The target is a putative auto-transporter adhesin head GIN domain-containing protein from Bacteroidota, and the chain modelled here may be only one domain of it.

Target sequence: MKTKTLFTVILAILAMGCVSAQNSRIVKKTINVGNFTSICASSGWDVIVKQGNRQSVSIEVSEEIAERAIVELKGSTLNISTKSTNRKFSWNDLRNGRNIIQKAYVTVTDLRELQTSGGVDIIFETPIKTGDFRVTMSGGSDMENLSLSCNSFKGTFSGGCDAKVRFSSAKNITVNASGGSDIELHDINAEKCDITVSGGCDAELSGKTRQLTLNASGGSDVSADELAAQFCDASFSGAADGKINVTENLDITVSGASDVICYGNPRDVKKSVHRSSTLKVKR

The site has two faces. One is a run of β-strands and tight turns, rich in glycine and serine, from which aspartates project at near-regular intervals: D121, D142, D162, D182, D202, D221 and D241, with E144 beside them. The other is greasy, built from the target's N-terminal helix (L6, F7, I10, L11, I13, L14) together with F89, W91 and L94.

The binder was a 63-residue minibinder made of three helices.

Starting sequence: QDSPKEIPKVMERAKGIIKYIKAVGDPENGFIVIKKLVERLEKKGISEELIEKAVETVIEATQ

This is the structural model for those sequences.
Amino acid sequence: MKTKTLFTVILAILAMGCVSAQNSRIVKKTINVGNFTSICASSGWDVIVKQGNRQSVSIEVSEEIAERAIVELKGSTLNISTKSTNRKFSWNDLRNGRNIIQKAYVTVTDLRELQTSGGVDIIFETPIKTGDFRVTMSGGSDMENLSLSCNSFKGTFSGGCDAKVRFSSAKNITVNASGGSDIELHDINAEKCDITVSGGCDAELSGKTRQLTLNASGGSDVSADELAAQFCDASFSGAADGKINVTENLDITVSGASDVICYGNPRDVKKSVHRSSTLKVKR
Amino acid sequence: QDSPKEIPKVMERAKGIIKYIKAVGDPENGFIVIKKLVERLEKKGISEELIEKAVETVIEATQ
């Protein structure tokens, strides 16, 4: 029973990408809410974000879920979700899978915080300029097309999230990624960049920074050979592999089955390289 | 096809999704998260066989 149901579910999921979905009627609504600077989205919503001079919120939702759409303020946070029912989840629901549309179009004047969980896609259609920006993403959520100017960026990504950020300005960057998340941070020009990746995460970093703190573990991979760091404090453990680019001082530990290549011809290297791991410093 | 390092990474992503589904208490939307897993793994060029294994793992653990 479970094996046949599981096989049917997998086939239905894979077929969704190849076959035009059944059309549902789409309900469009303008949502009038007070000012907010934070977005919290869940329940598989797609959120299209712009920054402009006037705040606005509208949604496009399939008719069958329109009465369960939740778009409301809690304090300074716009909450976007879908109300649960008392109905038990069944694999027949997934097998009979409908093309559900849940789209929110949000224009902010300022955006300071973004939280996602449960299969949310965030797509930015304008650059974002703000002071301090915090992102927390989980549960198979993705963030694309973010061009960001800020003082500080703090990102936390877990549970299979993908995020791409291109910086035009950022003084401090902190990222924690885990659970199969993939992170791309491009055009970094920072004073401090603190990156921690674990589980099965990949990180791709480019630009320059004065200080880089880098911790990679599990099966994580770090491609930072295009990120020129003056001072780098790094730890690679488990089966984490990496490329780094350090121009002045490198303090690094490489252990487990980790392999690291350091570019940039660093002036000073302090290293601890364990027997099953490698560090190659290119001159 | 799938490199030796890709297989553990795909399974870590699946574990993260399992943790989400169990912790958040929104089981009625679990299929959306599983659909997103499939779409992301397909975009990454992961084999159909490994995608099926990842989905089976999520479903069996959260069922």

In the starting model, helix 1 of the binder laid K5, K9 and R13 along the aspartates, and helix 2 added K36, R40, K43 and K44. Binder residues F31, V38 and I59 met the greasy face, while Y20 and V33 rested on the target's glycine turns. Every structure and every binding outcome below was computed, none was measured, so each effect is a prediction and no more.

## Trial 1: N29E and I59H

As for N29E combined with I59H, the binder was predicted to end up binding much better than the starting design. N29, on helix 2, had only grazed the target's S43 and T82. E29 instead hydrogen-bonded to the backbone of G118 and rested against that glycine. On helix 3, I59 had sat on the target's L6 and W91, and H59 kept L6, gave up W91 and gained a hydrogen bond to T3. The binder also shifted on the target, with V38 gaining I10 and L14 while R40 lost its salt bridge to E144. The new polar contacts may have helped, but the two substitutions came together and neither can be credited alone. This double variant became the parent sequence.

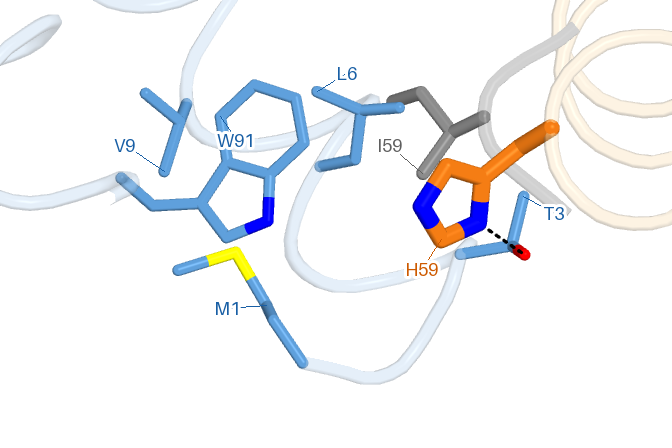
Close-up of I59H, with the old side chain in gray, the new one in orange and the target's residues, including T3, L6 and W91, in blue. Only one of the repeated predictions is pictured each time, with dashes for its possible hydrogen bonds; some don't hold up in repeat predictions, and the text doesn't count them.

## Trial 2: E29S and F31M

For the variant carrying E29S and F31M, the predicted affinity declined sharply. E29 had hydrogen-bonded to the backbone of the target's G118, whereas S29 only touched S43. F31, on helix 2, had lain against the target's F89 and W91, and M31 met L94 instead. The binder moved as well: Y20 picked up a hydrogen bond to the backbone of S43, while K9 lost its packing on D221 and E12 moved from G199 and G200 to G179. Loss of an aromatic side chain from an aromatic pocket is a plausible contributor, though this pair could not separate it from the change at 29. The parent sequence stayed as it was.

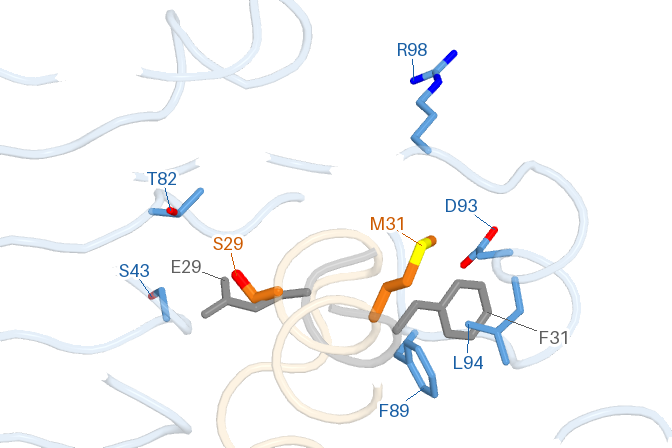
Close-up of F31M and E29S, the old binder laid onto the new pose, with target residues S43, F89 and L94 among those drawn.

## Trial 3: K5R

K5R left the predicted hold of the binder on the target much looser than in the parent sequence. K5, near the start of helix 1, had formed a salt bridge with the target's D241, and R5 formed one with D221 instead. Around it, K9 no longer packed on D221, E12 exchanged G200 for G179, and R13 lost its packing on G180. Positive charge was kept at position 5, so charge alone does not account for the drop. One possible reading is that the bulkier arginine disturbed its neighbours by taking over D221. The substitution was not carried forward.

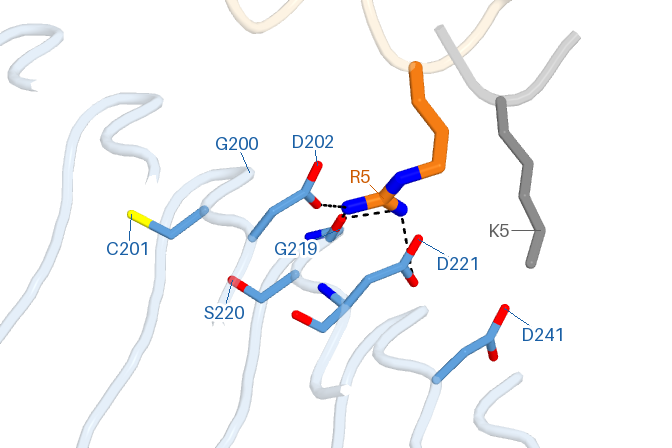
Close-up of K5R, with target residues D202, D221 and D241 among those drawn.

## Trial 4: E39Q and T62I

After E39Q and T62I, the affinity for the target was predicted to be far lower. E39, on helix 2, had packed on the target's L14, and Q39 made no steady contact. T62, near the end of helix 3, had touched nothing, and I62 reached F89. The larger changes lay elsewhere, because the binder shifted: K9 lost both its salt bridge to D221 and its packing there, and E12 left G199 for G179. Y20 gained a hydrogen bond to the backbone of S43, and D26 came to rest on S84. Losing a charge pair on the acidic face probably mattered more than gaining one greasy contact, but the two substitutions were not separated. The parent sequence was kept.

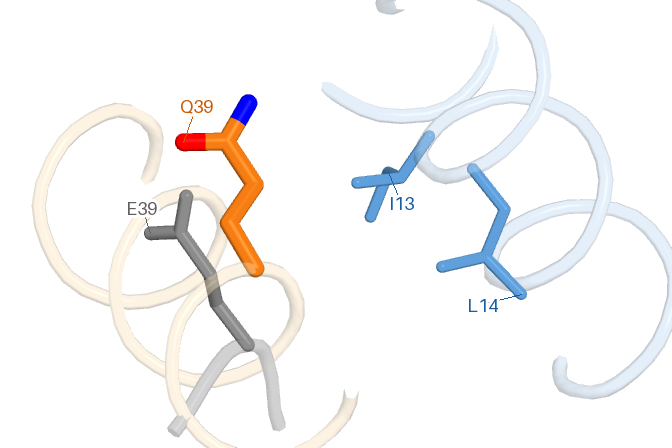
Close-up of E39Q, with target residues I13 and L14 drawn.

## Trial 5: H59R

The annotation for H59R was affinity-reducing, as a prediction and by a plain margin. H59 had hydrogen-bonded to the target's T3 and packed on T3 and L6. R59 gave up all of this and lay against W91. Nearby, E56 lost its contact with T3, and farther off K9 stopped packing on D221, while E28 gained T85. A full positive charge is probably a poor match for a corner made largely of L6 and W91. The parent sequence kept its histidine.

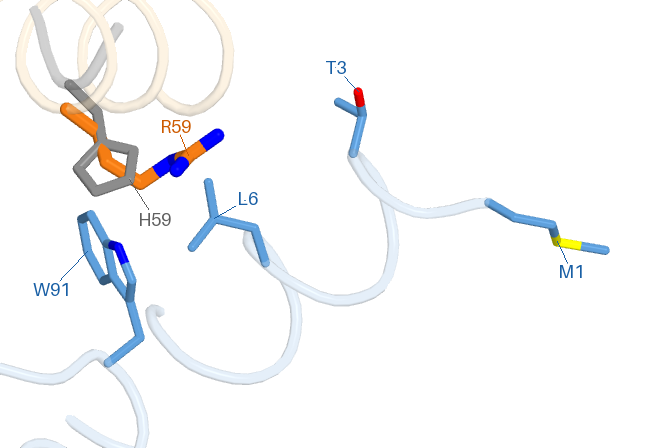
Close-up of H59R, with target residues M1, T3, L6 and W91 drawn.

## Trial 6: F31M

From what the model says, F31M likely diminishes binding, and strongly. This variant tested the position 31 change on its own. F31 had packed on the target's F89 and W91, and M31 held W91, gained L94 and lost F89. E29 turned to S43, hydrogen-bonding to its side chain and its backbone, while helix 1 lost several contacts: K9 with D221, E12 with G200 and R13 with G180. Methionine is greasy but not aromatic, so the likeliest reading is that this pocket favors a flat ring. F31 remained in the parent sequence.

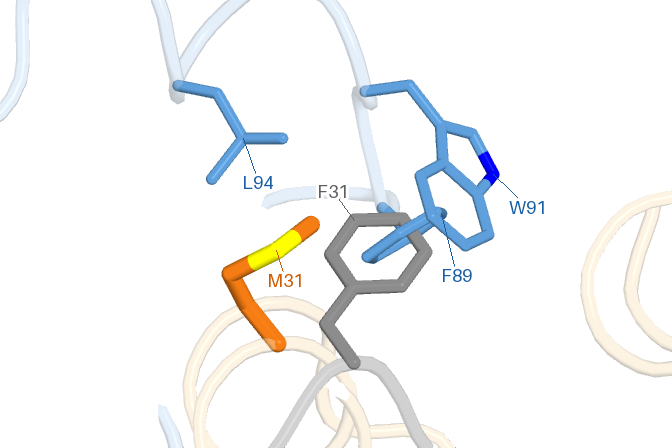
Close-up of F31M, with target residues F89, W91 and L94 drawn.

## Trial 7: R13Y, F31Y and K36R

As for R13Y, F31Y and K36R together, the binder was predicted to end up binding far worse, and the model could not place it reliably on the target. There are therefore no new contacts to read, only the old ones. R13, on helix 1, had bridged the target's D162 and D182 and hydrogen-bonded to the backbone of G160 and G180. F31 had covered F89 and W91, and K36 had paired with D121 while resting on G119. K36R kept its charge, but R13Y removed one from between two aspartates, which makes it a reasonable suspect. The triple change cannot prove that, and the parent sequence went on unchanged.

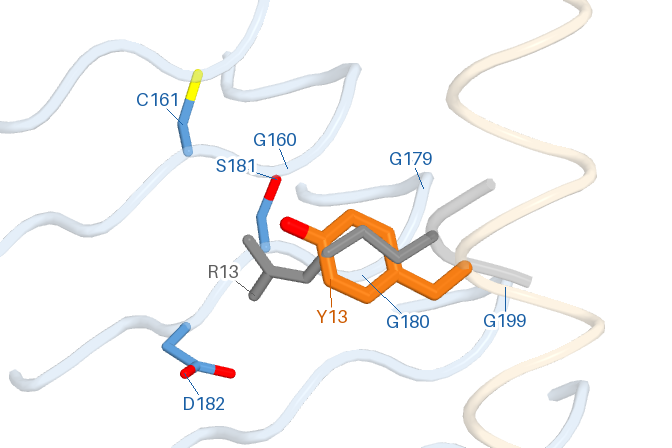
Close-up of R13Y, with target residues G160, G180 and D182 among those drawn.

## Trial 8: I32L and V33I

For the variant with I32L and V33I, the predicted affinity declined by a large margin. Both positions are on helix 2, over the target's glycine turns. I32 had only brushed S43, G44, G118 and G119, and L32 brushed G44 and G118. V33 had packed on G118 and G139, and I33 kept only G139. Y20 lost S117 and G118, and R13 lost its packing on G160, although R40 gained a hydrogen bond to the backbone of G160. All four side chains are greasy, so the difference is one of size and shape, and the close fit over the glycines may have left little room for it. The parent sequence was retained.

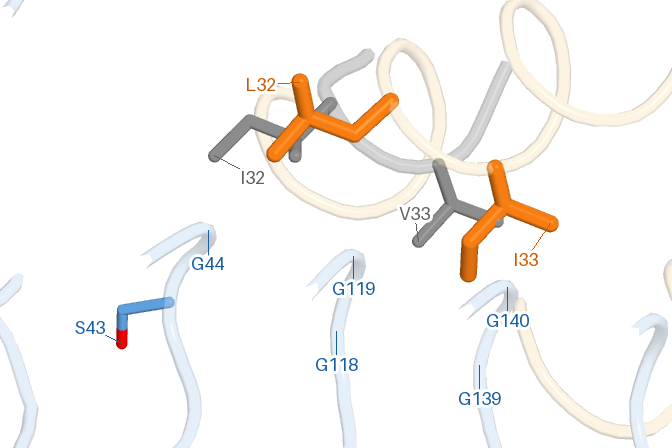
Close-up of V33I and I32L, with target residues S43, G118 and G139 among those drawn.

## Trial 9: R40N

R40N left the predicted hold of the binder on the target tighter than in the parent sequence. R40, on helix 2, had formed a salt bridge with the target's D121, hydrogen-bonded to the backbone of G140 and packed on S141 and D142. N40 made a single hydrogen bond, to D142. At the same time K36 added a salt bridge to D142. The shorter, neutral side chain may have eased crowding among the binder's positive charges and let K36 reach that aspartate. With only one residue changed, the gain belongs to R40N, which joined the parent sequence.

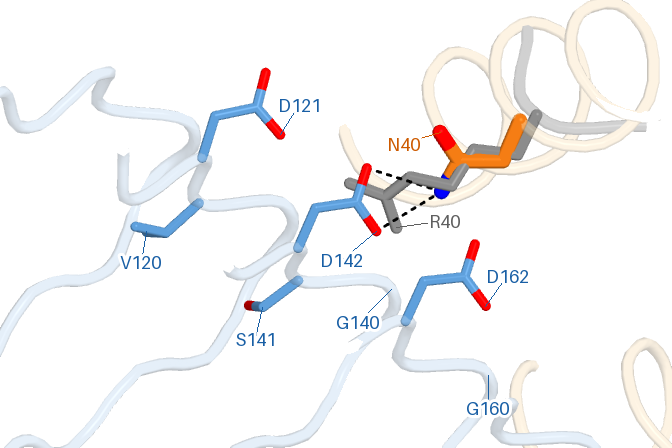
Close-up of R40N, with target residues D121, G140 and D142 among those drawn.

## Trial 10: K53S

After K53S, the affinity for the target was predicted to be far lower. K53 is on helix 3 and had no steady contact with the target, and neither did S53. The binder nevertheless shifted: K5 lost its salt bridge to D241, K9 exchanged D221 for D182, E12 moved from G199 to G179, and R13 gained D142. Contacts at position 53 do not explain the result, and why the binder moved is unclear. The lysine stayed in the parent sequence.

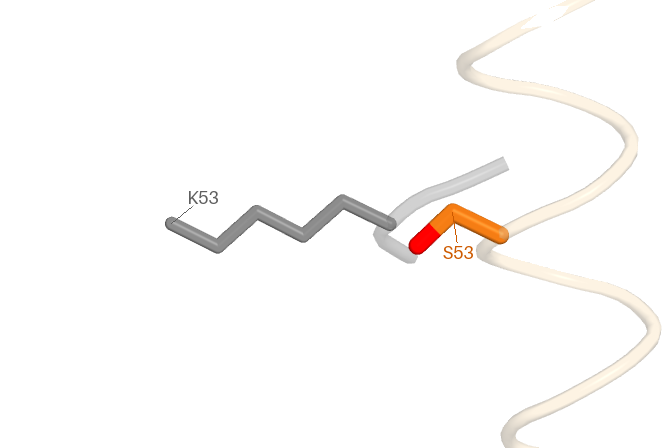
Close-up of K53S, where no target residue is close enough to be drawn.

## Trial 11: D2E and E60K

The annotation for D2E with E60K was affinity-neutral, again as a prediction. Neither D2 nor E2, in the loop before helix 1, made a steady contact with the target. E60, on helix 3, had just grazed T3, and K60 did not hold even that. With so little at stake at either position, a flat result is what one would expect. Neither substitution was carried forward.

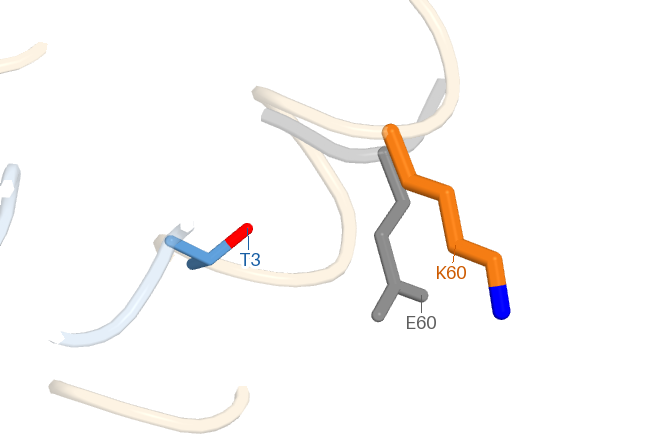
Close-up of E60K, with target residue T3 drawn.

## Trial 12: P8I and H59L

From what the model says, P8I and H59L together likely have no real effect on binding. P8, on helix 1, had made no steady contact, and I8 only skimmed the target's G219. H59 had held T3 and L6, and L59 packed on W91 instead. K5 gained packing on G219 and a hydrogen bond to the backbone of A239, and E28 gained one to the backbone of T85. Against that, F31 lost I10, K35 lost L14 and V38 lost F7. Gains and losses may simply have balanced, leucine being at home beside W91. The parent sequence did not change.

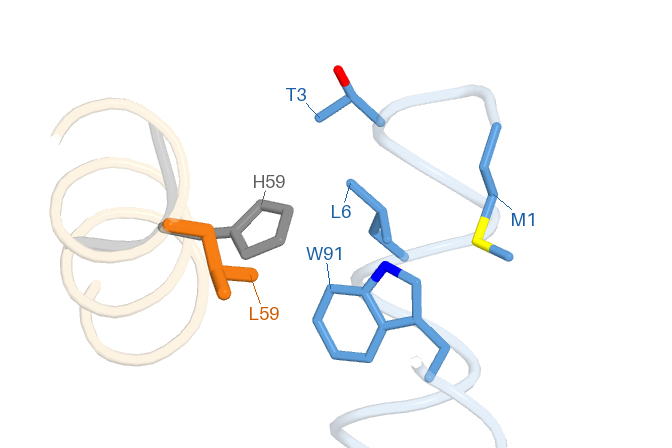
Close-up of H59L, with target residues M1, T3, L6 and W91 drawn.

## Trial 13: R13Y, I32F and I51P

As for R13Y, I32F and I51P, the binder was predicted to end up binding far worse, with no dependable placement on the target. In the parent sequence R13 bridged D162 and D182 and hydrogen-bonded to the backbone of G160 and G180, I32 packed on S43, and I51, on helix 3, packed on F7. Proline is a poor fit within a helix, so I51P may have damaged the binder itself, while R13Y again took a charge away from the aspartates. The shares of the three cannot be told apart. The parent sequence was kept.

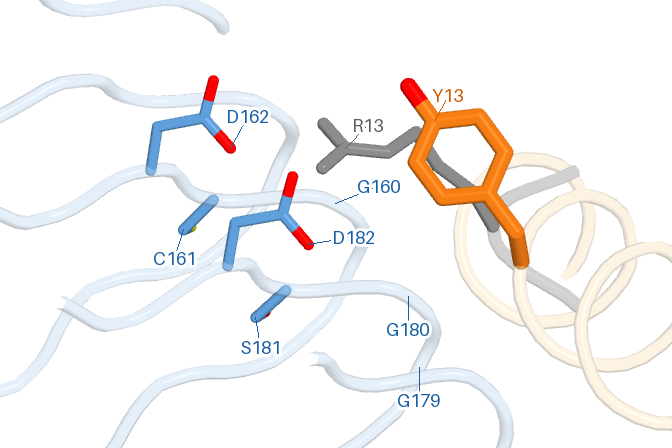
Close-up of R13Y, with target residues D162, G180 and D182 among those drawn.

## Trial 14: R13P, N40S and E56D

For the variant with R13P, N40S and E56D, the predicted affinity declined heavily, and once more the model found no trustworthy arrangement of the complex. R13 had its usual bridges to the target's D162 and D182, N40 its hydrogen bond to D142, and E56, on helix 3, its contact with T3. R13P is the most drastic of the three, since it removes a charge and puts a proline into helix 1, but the combination leaves its share unproven. None of the three was carried forward.

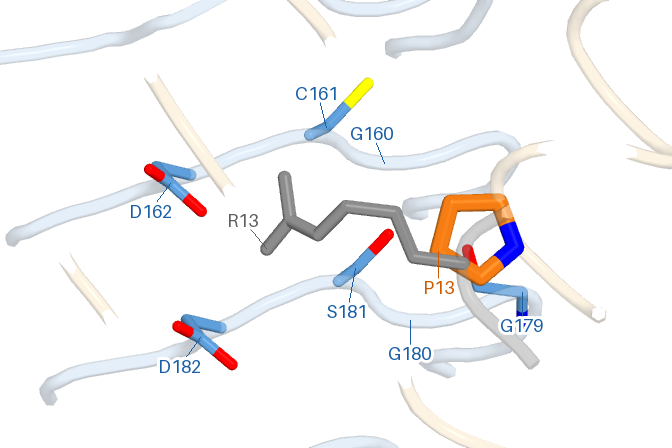
Close-up of R13P, with target residues D162, G180 and D182 among those drawn.

## Trial 15: K36Q, K44H and E52I

K36Q, K44H and E52I left the predicted hold on the target much looser than in the parent sequence, and the complex could not be placed with confidence. K36 had bridged the target's D121 and D142 and rested on G119. K44, also on helix 2, had bridged D162 and D182. E52, on helix 3, had packed on F7. Glutamine is neutral and histidine mostly so near neutral pH, so the likely cost was weaker charge pairing with four aspartates, though E52I cannot be excluded. The parent sequence stayed in place.

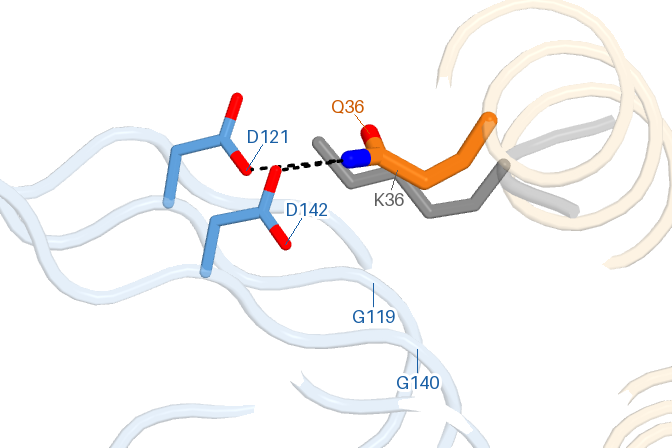
Close-up of K36Q, with target residues G119, D121, G140 and D142 drawn.

## Trial 16: K5R, P8D and A23E

After K5R, P8D and A23E, the affinity for the target was predicted to be higher. K5 had bridged the target's D241 alone. R5 bridged both D221 and D241 and hydrogen-bonded to the backbone of A239. Positions 8 and 23, both on helix 1, had no steady contact with the target before or after. The added salt bridge is a sensible partial explanation, yet K5R alone had been predicted strongly harmful in an earlier parent sequence that still carried R40. Its value therefore seems to depend on its surroundings, and D8 or E23 may have contributed without touching the target. All three substitutions entered the parent sequence.

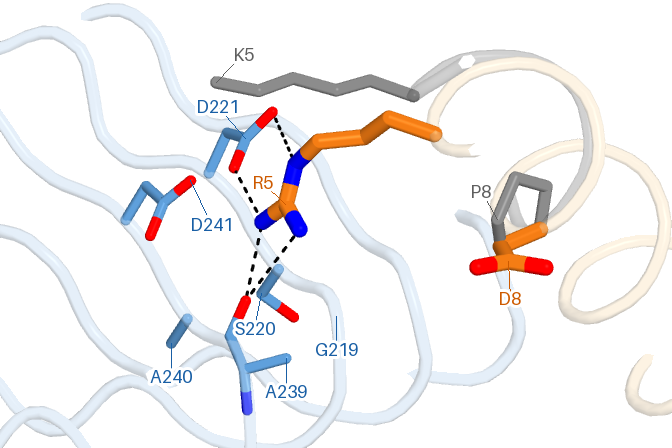
Close-up of K5R and P8D, with target residues D221, A239 and D241 among those drawn.

## Trial 17: E12R, K35I and K44R

The annotation for E12R, K35I and K44R was strongly affinity-reducing, as a prediction. E12, on helix 1, had packed on the target's G199 and G200, and R12 kept G200 and hydrogen-bonded to the backbone of G219. On helix 2, K35 had packed on I10 and L14, and I35 met L94 instead, while R44 held D162 but lost D182. The binder shifted, R5 lost both D241 and the backbone of A239, and K9 lost G200. A bulky positive residue at 12 may have upset its charged neighbours, but the three changes were not separated. The parent sequence stood.

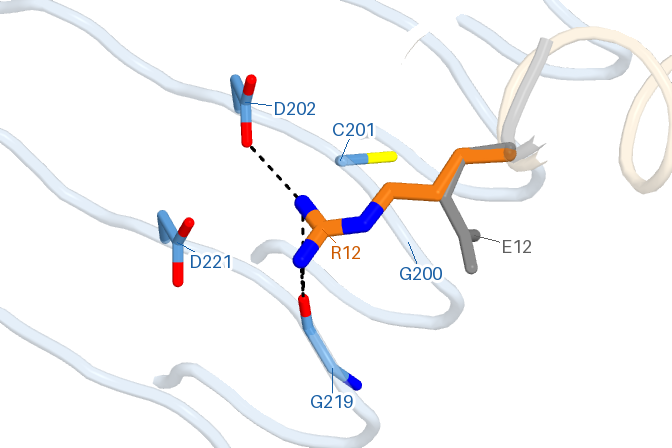
Close-up of E12R, the old binder laid onto the new pose, with target residues G200, D202, G219 and D221 among those drawn.

## The final design

The best design overall was the variant from trial 16, predicted to bind far better than the starting one. It differs from the start by K5R, P8D, A23E, N29E, R40N and I59H.

Final sequence: QDSPREIDKVMERAKGIIKYIKEVGDPEEGFIVIKKLVENLEKKGISEELIEKAVETVHEATQ

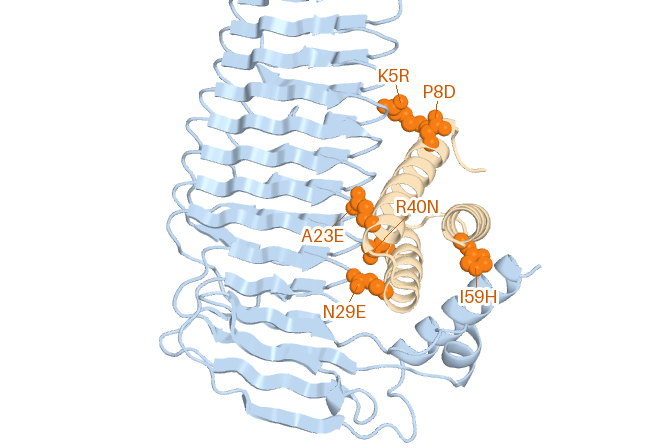
The whole final complex, with the target in pale blue, the binder in pale orange and the side chains that differ from the start as orange spheres.

## What this target wants from a binder

The predictions favor a binder that answers the aspartates with well-spaced positive charge. In the final model R5, K9, R13, K36, K43 and K44 do this work. R13 spans D162 and D182, and all three variants that replaced it collapsed in the model, though always with other changes present. K36 and K44 look similar, with the same reservation. More positive charge is not automatically better: R40N was predicted to help by itself, and arginine at position 5 was predicted to hurt in one setting and appeared in an improved variant in another.

On the greasy face, position 31 calls for phenylalanine, since methionine alone was predicted to cost a great deal. Position 59 tolerated histidine or leucine but not arginine. Over the glycine turns, the predictions favor keeping I32 and V33, as even a modest reshaping of the pair was costly. E29 is worth keeping beside G118, though its contribution was never isolated.

The predictions also advise against proline within the helices, again from combined changes only. Finally, a residue that makes no contact is not always free to change: D2 and E60 could be altered together without penalty, but K53 could not.